# Mutations in a helical minibinder against hemerythrin

The target is a hemerythrin from *Insolitispirillum peregrinum*, a member of a family of helical proteins known for binding oxygen at a di-iron centre. The site lies on its outer helices, where Met22, Met26, Ile36 and Tyr53 sit among charged residues such as Lys25, Asp29, Arg60 and Arg67.

Target sequence: MPIEWRDKLSVGEPTIDADHKMLIKMINDFEAQANIDFTRQLLSDTLKSLLEYGKAHFAREEMLQVRMGYLYHDSHRQEHRRLIRDIEAFARTYMTDASLELTPAVKMHILHFLRDWLINHIIDQDLKMKPFVMRQR

The starting binder has 68 residues and meets the site with two helices and the loop between them.

Starting sequence: QSLTRAEFIAQLRETIADMEAYIAWLRARINGDDGDDFDDDDIAAAEDLLRILPVILRNFRRRLRALQ

This is the structural model for those sequences.
């Protein structure tokens, strides 16, 4: 099932919201393409793109948090480091083992991981920024 | 619900268009078209995105060509 953007996911900062929308689109496009043709190239391209974009996105969030004096900056940054480690370890599993078969079960496992990686982070961590973002307006 | 091939092509085109618009918006902001509301940190963040997004866009364009 594709991830649907809802206004309740907004943290109230346009650049961060645009990043979240783009990350959602990247995961949804992976799902749709994998349902047609699930290949190692598709997986590699998706994981590399999500890793690179995710790093840049987390850096922007951390910079914003410093500027606004966000109370939970240190713990949020530690969650960003954990998320980067998680996706890096996930990528190593599937990109370094050529013998690993890309079955439908593997596809569903990857989709579950990617949805949790992004949506749980937004809900559990990023939405806490919203009151602090609103104060600066 | 699985997308049809035509629906997936439409979805890819929308993602590509959104990414192209985002790239254009970032370039316009770095160039100071509007009296430059971006500070130095905003410019650095935009430059990072402009390094990354064209690579991702190329991957999506390749996927679209393969389906057409």
């Amino acid at each position: 099932m594709p991830i649907e953007w809802r206004d309740k996911l907004s943290v109230g900062e346009p650049t961060i919201d645009a990043d979240h929308k783009m990350l959602i689109k990247m995961i949804n496009d992976f799902e749709a393409q994998a349902n047609i043709d699930f290949t190692r190239q598709l997986l590699s391209d998706t994981l590399k793109s999500l890793l690179e974009y995710g790093k840049a996105h987390f850096a922007r969030e951390e910079m914003l948090q410093v500027r606004m004096g966000y109370l939970y900056h240190d713990s949020h940054r530690q969650e960003h480091r954990r998320l980067i480690r998680d996706i890096e370890a996930f990528a190593r599993t599937y990109m370094t083992d050529a013998s690993l078969e890309l079955t439908p079960a593997v596809k569903m496992h990857i989709l579950h991981f990617l949805r949790d990686w992004l949506i749980n982070h937004i809900i559990d961590q990023d939405l806490k920024m919203k009151p602090f973002v609103m104060r600066q307006r | 619900q699985s997308l049809t091939r035509a629906e997936f092509i439409a979805q890819l085109r929308e993602t590509i268009a959104d990414m192209e618009a985002y790239i254009a918006w970032l370039r316009a902001r770095i160039n100071g078209d509007d009296g430059d509301d971006f500070d130095d940190d905003d410019i650095a963040a935009a430059e990072d995105l402009l390094r990354i997004l064209p690579v991702i866009l190329r991957n999506f364009r390749r996927r679209l060509r393969a389906l057409q």

All structures and binding effects described here are computed, not measured. Each step makes one mutation in the parent, the best design up to that point.

## Step 1: isoleucine 56 to alanine

The isoleucine 56 to alanine variant is predicted to bind worse and is dropped. In the parent, Ile56 of helix 2 packs against target Met26, Ser49 and Tyr53. The variant cannot be placed reliably on the target, so its contacts are unknown, but a lone methyl group probably leaves this largely nonpolar patch underfilled.

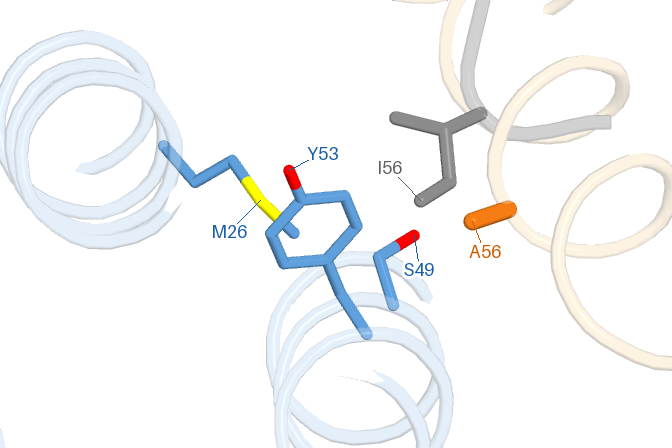
Binder Ile56 (gray) and its replacement Ala (orange), with target Met26, Ser49 and Tyr53 (blue). In every panel, a dashed line is a polar contact in that particular model; only those that persist from model to model count as bonds in the text.

## Step 2: leucine 49 to proline

Judged against the parent, leucine 49 to proline gives weaker predicted binding and is not kept. Leu49 rests on target Tyr53 and Arg60, whereas the variant's binding mode is uncertain. Proline has less reach and lacks a backbone amide hydrogen, so it may both remove packing and distort helix 2.

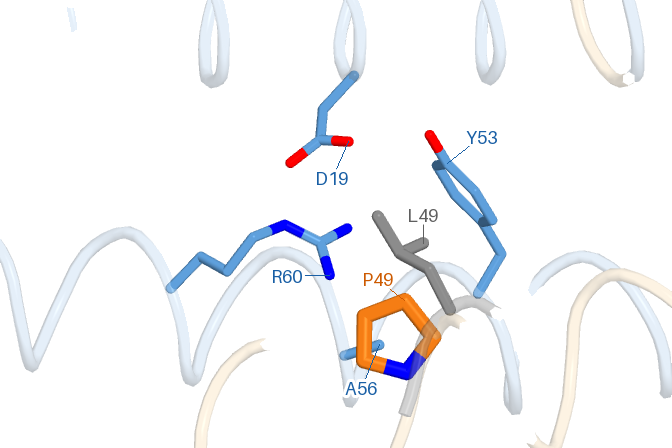
Leucine 49 to proline, with target Asp19, Tyr53, Ala56 and Arg60.

## Step 3: phenylalanine 8 to arginine

Introducing arginine for phenylalanine 8 is expected to lower binding, and the parent stands. The Phe8 ring, on helix 1, lies against target Ala32, Gln33 and Ile36. No dependable complex emerges for the variant. A flexible, charged side chain is probably a poor substitute on this mostly hydrophobic surface.

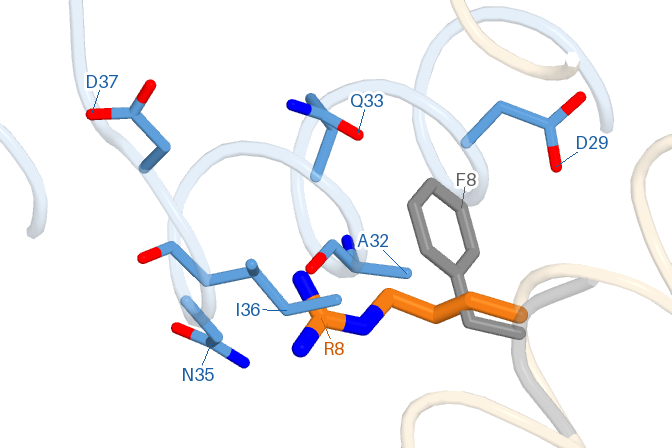
Phenylalanine 8 to arginine, with the variant overlaid on the parent's pose near target Ala32, Gln33 and Ile36.

## Step 4: alanine 45 to aspartate

The alanine 45 to aspartate variant has poorer predicted binding and is set aside. Ala45, in helix 2, packs against target Arg60. Although a carboxylate could in principle pair with that arginine, the variant finds no well-defined position on the target. Aspartate may fit the space badly, and it favors helices less than alanine does.

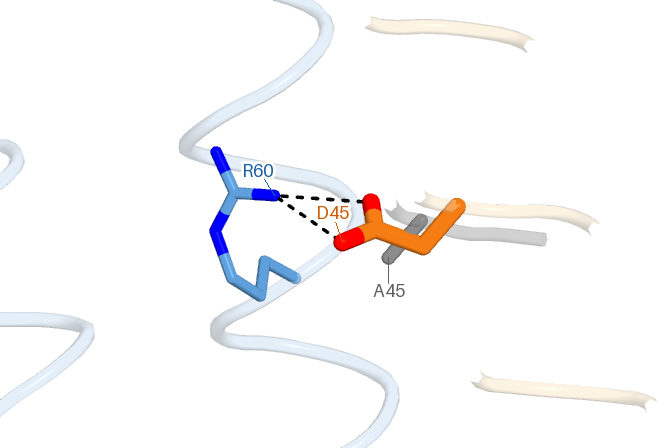
Alanine 45 to aspartate, with target Arg60.

## Step 5: aspartate 42 to glutamate

Relative to the parent, aspartate 42 to glutamate greatly improves predicted binding, and the variant becomes the new parent. Asp42, early in helix 2, forms a salt bridge with target Arg67. Glu42 keeps the bridge and also packs against target Met63 and Arg67. Elsewhere, binder Leu49 gains contact with target Ala56, while binder Asp41 leaves target Met63. Since the charge is unchanged, the benefit plausibly comes from the extra nonpolar surface and better helix propensity.

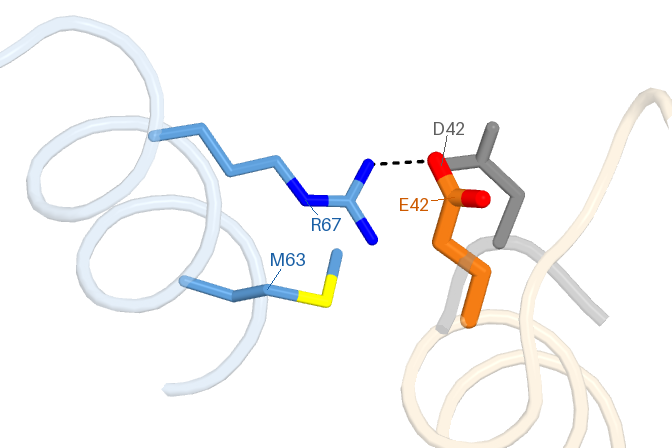
Aspartate 42 to glutamate, with target Met63 and Arg67.

## Step 6: phenylalanine 60 to tyrosine

Introducing tyrosine for phenylalanine 60 is predicted to raise binding, and this mutation joins Glu42 in the parent. Phe60, in helix 2, packs on target Met26 and Asp29. Tyr60 gives up the Met26 contact but stays against Asp29 and hydrogen-bonds to it, while binder Asp41 returns to target Met63. The hydroxyl probably helps by giving the neighboring carboxylate a polar partner.

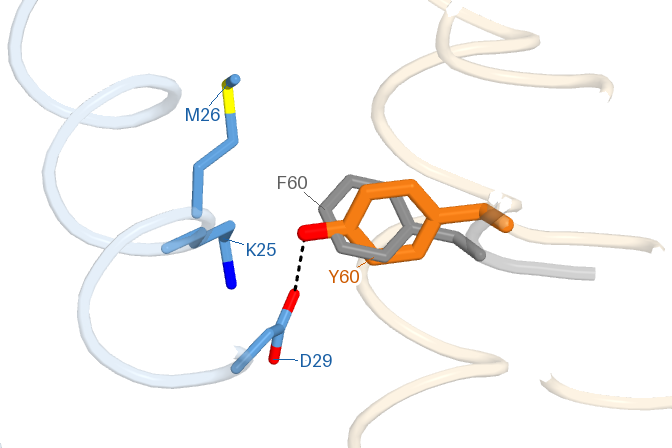
Phenylalanine 60 to tyrosine, with target Lys25, Met26 and Asp29.

## Step 7: threonine 15 to lysine

The threonine 15 to lysine variant is predicted to bind far worse and is discarded. Thr15, in helix 1, hydrogen-bonds to target Asp29. Lysine offers a complementary charge, yet the resulting complex is too uncertain to interpret. The long side chain may not fit where threonine does, and target Lys25 nearby could repel it.

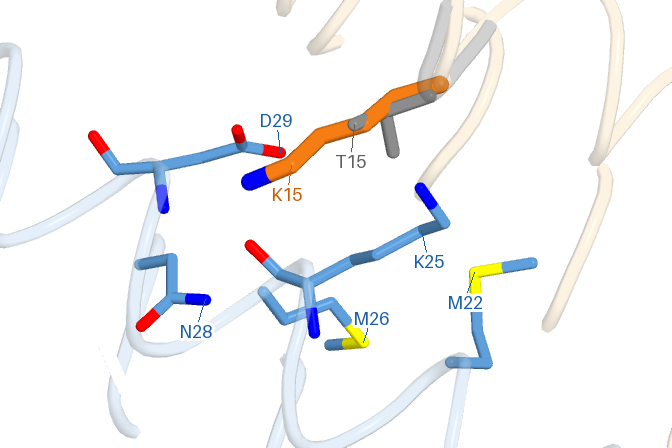
Threonine 15 to lysine, with the variant overlaid on the parent's pose near target Met22, Lys25, Met26 and Asp29.

## Step 8: serine 2 to proline

Compared with the parent, serine 2 to proline makes essentially no difference to predicted binding and is not adopted. Neither residue keeps a lasting contact with the target. Position 2 precedes helix 1, so proline presumably has little structure to disturb there.

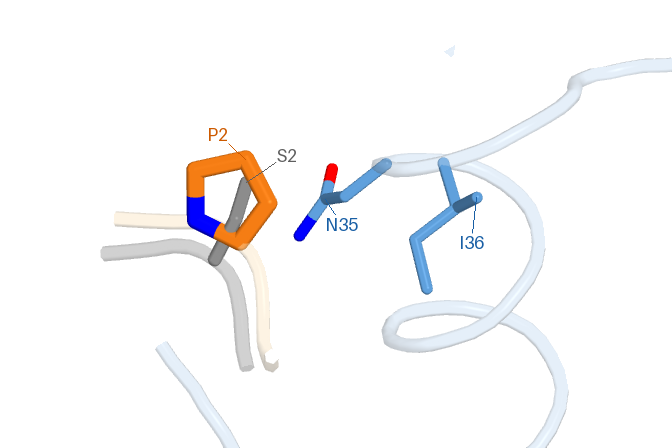
Serine 2 to proline, with target Asn35 and Ile36.

## Step 9: aspartate 18 to lysine

Introducing lysine for aspartate 18 is expected to lower binding sharply, so the parent is retained. Asp18, in helix 1, forms a salt bridge with target Lys25, whereas Lys18 has no stable partner on the target. Binder Glu14 also loses its bridge to Lys25, binder Leu12 loses its packing on target Asp29, and binder Thr15 trades its hydrogen bond with Asp29 for contact with Lys25. A new bridge between binder Asp48 and target Arg60 does not compensate. The charge reversal appears to shift helix 1 on the site.

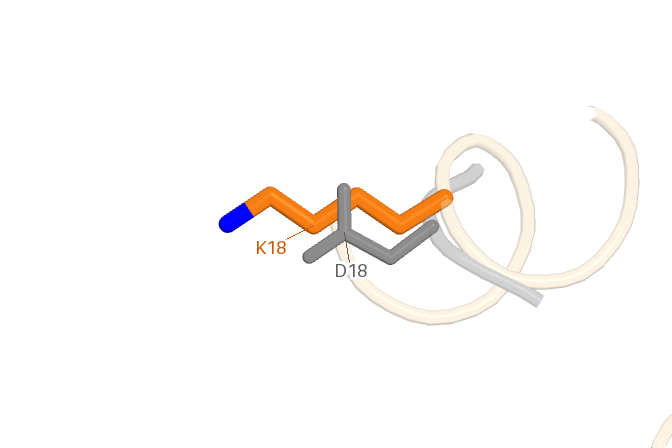
Aspartate 18 to lysine, with the parent overlaid on the variant's pose and no target residue close enough to be drawn.

## Step 10: glutamine 11 to asparagine

The glutamine 11 to asparagine variant shows a large loss of predicted binding and is dropped. From helix 1, Gln11 hydrogen-bonds to target Asp29 and to the backbone of target Asn28. Asn11 only grazes Asp29. The amide group is the same but sits one methylene closer to the helix, which suggests that reach is critical here.

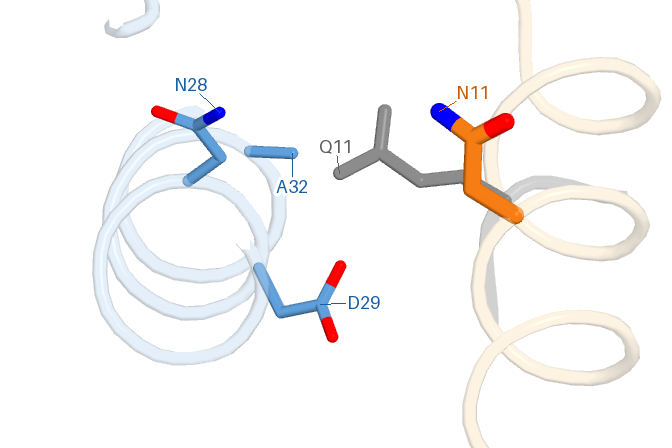
Glutamine 11 to asparagine, with target Asn28, Asp29 and Ala32.

## Step 11: tyrosine 60 to leucine

Judged against the parent, tyrosine 60 to leucine diminishes predicted binding, and Tyr60 stays. Tyrosine packs on target Asp29 and hydrogen-bonds to it, while leucine makes only marginal contact. Binder Leu12 also loses Asp29, although binder Tyr22 gains packing on target Ala18 and Asp19. Together with step 6, this suggests that the position benefits from a hydrogen-bond donor at the end of a long side chain.

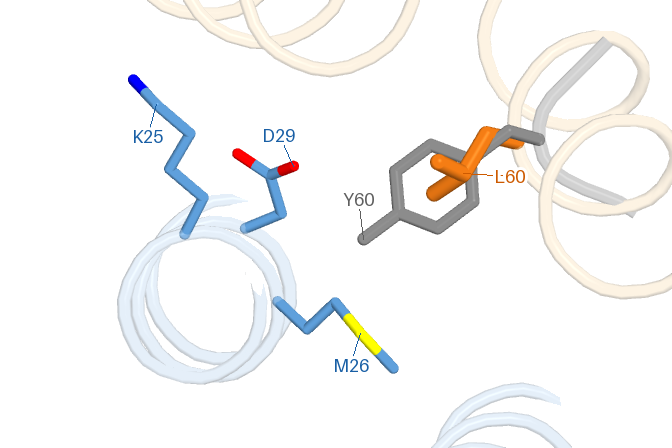
Tyrosine 60 to leucine, with target Lys25, Met26 and Asp29.

## Step 12: aspartate 39 to methionine

Introducing methionine for aspartate 39 is predicted to leave binding about the same, and the parent is unchanged. In the loop, Asp39 forms a salt bridge with target Arg67, and Met39 packs against that arginine instead. The bridge may be dispensable because binder Asp41 and Glu42 also pair with Arg67.

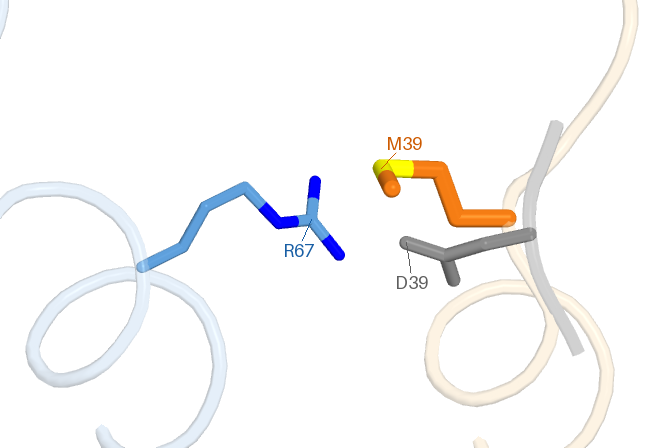
Aspartate 39 to methionine, with target Arg67.

## Step 13: methionine 19 to tyrosine

The methionine 19 to tyrosine variant has much weaker predicted binding and is not carried forward. Binder Met19, in helix 1, packs against target Met22. With tyrosine, no credible arrangement of the two proteins is found. A rigid, bulky ring probably cannot adapt to a space that suits flexible methionine.

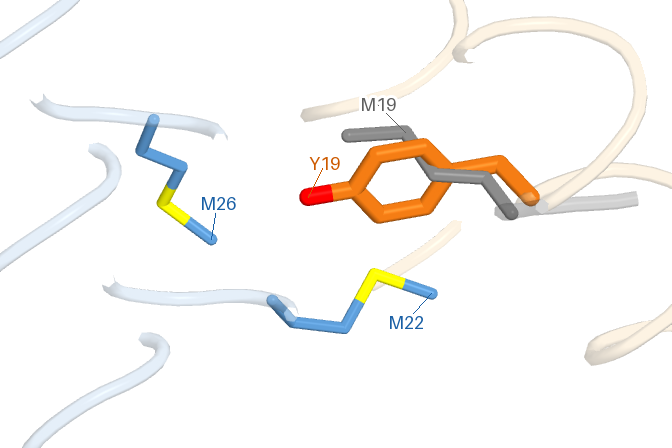
Methionine 19 to tyrosine, with target Met22 and Met26.

## Step 14: tyrosine 22 to leucine

Relative to the parent, tyrosine 22 to leucine confers no clear change in predicted binding, so Tyr22 remains. This helix 1 residue hydrogen-bonds to target Asp19 and Arg60. Leu22 instead packs on target Tyr53, and binder Met19 gains contact with target Met26. The added packing seems to offset the lost polar interactions.

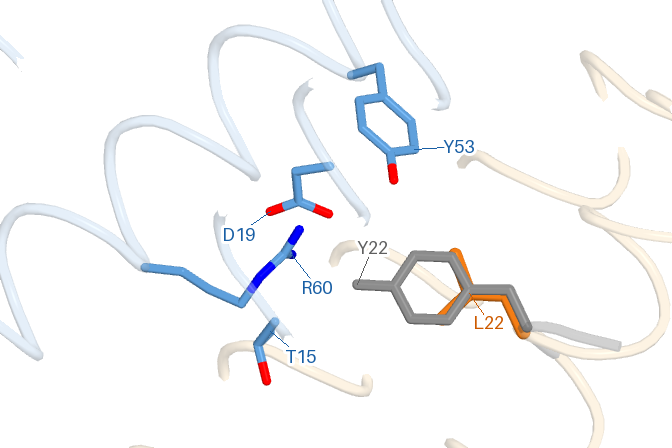
Tyrosine 22 to leucine, with target Thr15, Asp19, Tyr53 and Arg60.

## Step 15: aspartate 39 to proline

Introducing proline for aspartate 39 is expected to leave binding intact, and the mutation is not taken up. Like methionine, proline replaces the salt bridge to target Arg67 with packing. This loop position apparently tolerates both loss of charge and a constrained backbone.

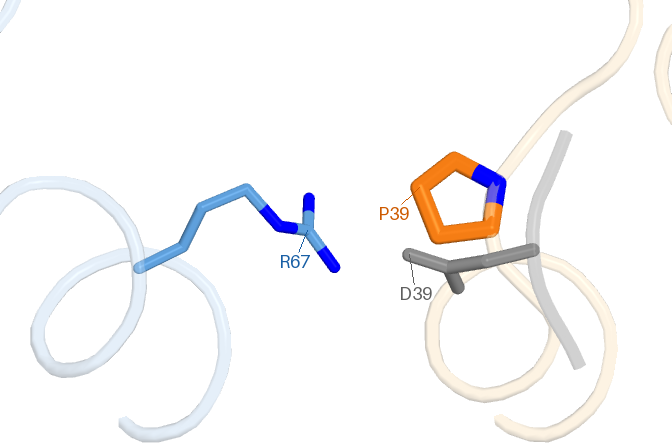
Aspartate 39 to proline, with target Arg67.

## Step 16: glutamate 42 to leucine

The glutamate 42 to leucine variant shows neither gain nor loss in predicted binding, and Glu42 is retained. Leu42 still packs on target Arg67 but lacks the salt bridge and the contact with target Met63. Leucine thus matches glutamate, which far outperformed aspartate in step 5. Packing along Arg67 or helix stability may therefore matter more here than charge.

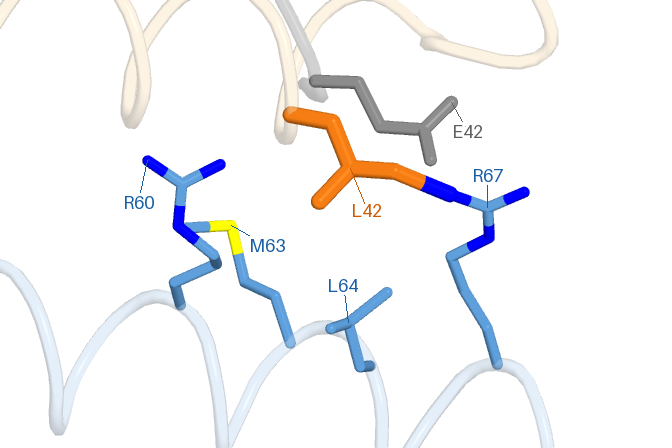
Glutamate 42 to leucine, with target Arg60, Met63, Leu64 and Arg67.

## The design with aspartate 42 to glutamate and phenylalanine 60 to tyrosine

The best design carries these two mutations. It is predicted to bind far better than the starting design, and its interface is modelled with confidence.

Final sequence: QSLTRAEFIAQLRETIADMEAYIAWLRARINGDDGDDFDDDEIAAAEDLLRILPVILRNYRRRLRALQ

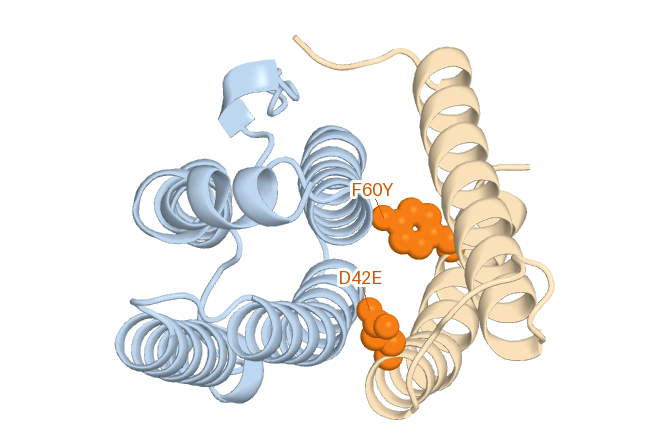
The final complex, with the target in pale blue, the binder in pale orange, and the mutated side chains Glu42 and Tyr60 as orange spheres.

## What the predictions favor at this site

The predictions favor polar side chains of well-matched length around target Asp29: glutamine at binder position 11, threonine at 15 and tyrosine at 60. Beside them, an acidic residue at binder position 18 complements target Lys25.

Hydrophobic packing supports this polar group. Binder Phe8 covers target Ala32, Gln33 and Ile36, binder Met19 meets target Met22, and binder Leu49 and Ile56 flank target Tyr53. Binder position 42 does best with a side chain that packs along target Arg67, whether glutamate or leucine. Binder positions 2, 22 and 39 tolerate the substitutions tried.

Within the binder, the predictions argue against shorter side chains at 11, 56 and 60, positive charge at 8, 15 and 18, aspartate at 42 and 45, tyrosine at 19, and proline at 49. An opposite charge nearby on the target is not enough to justify a mutation, because the side chain apparently must also suit the available space and the helix that carries it.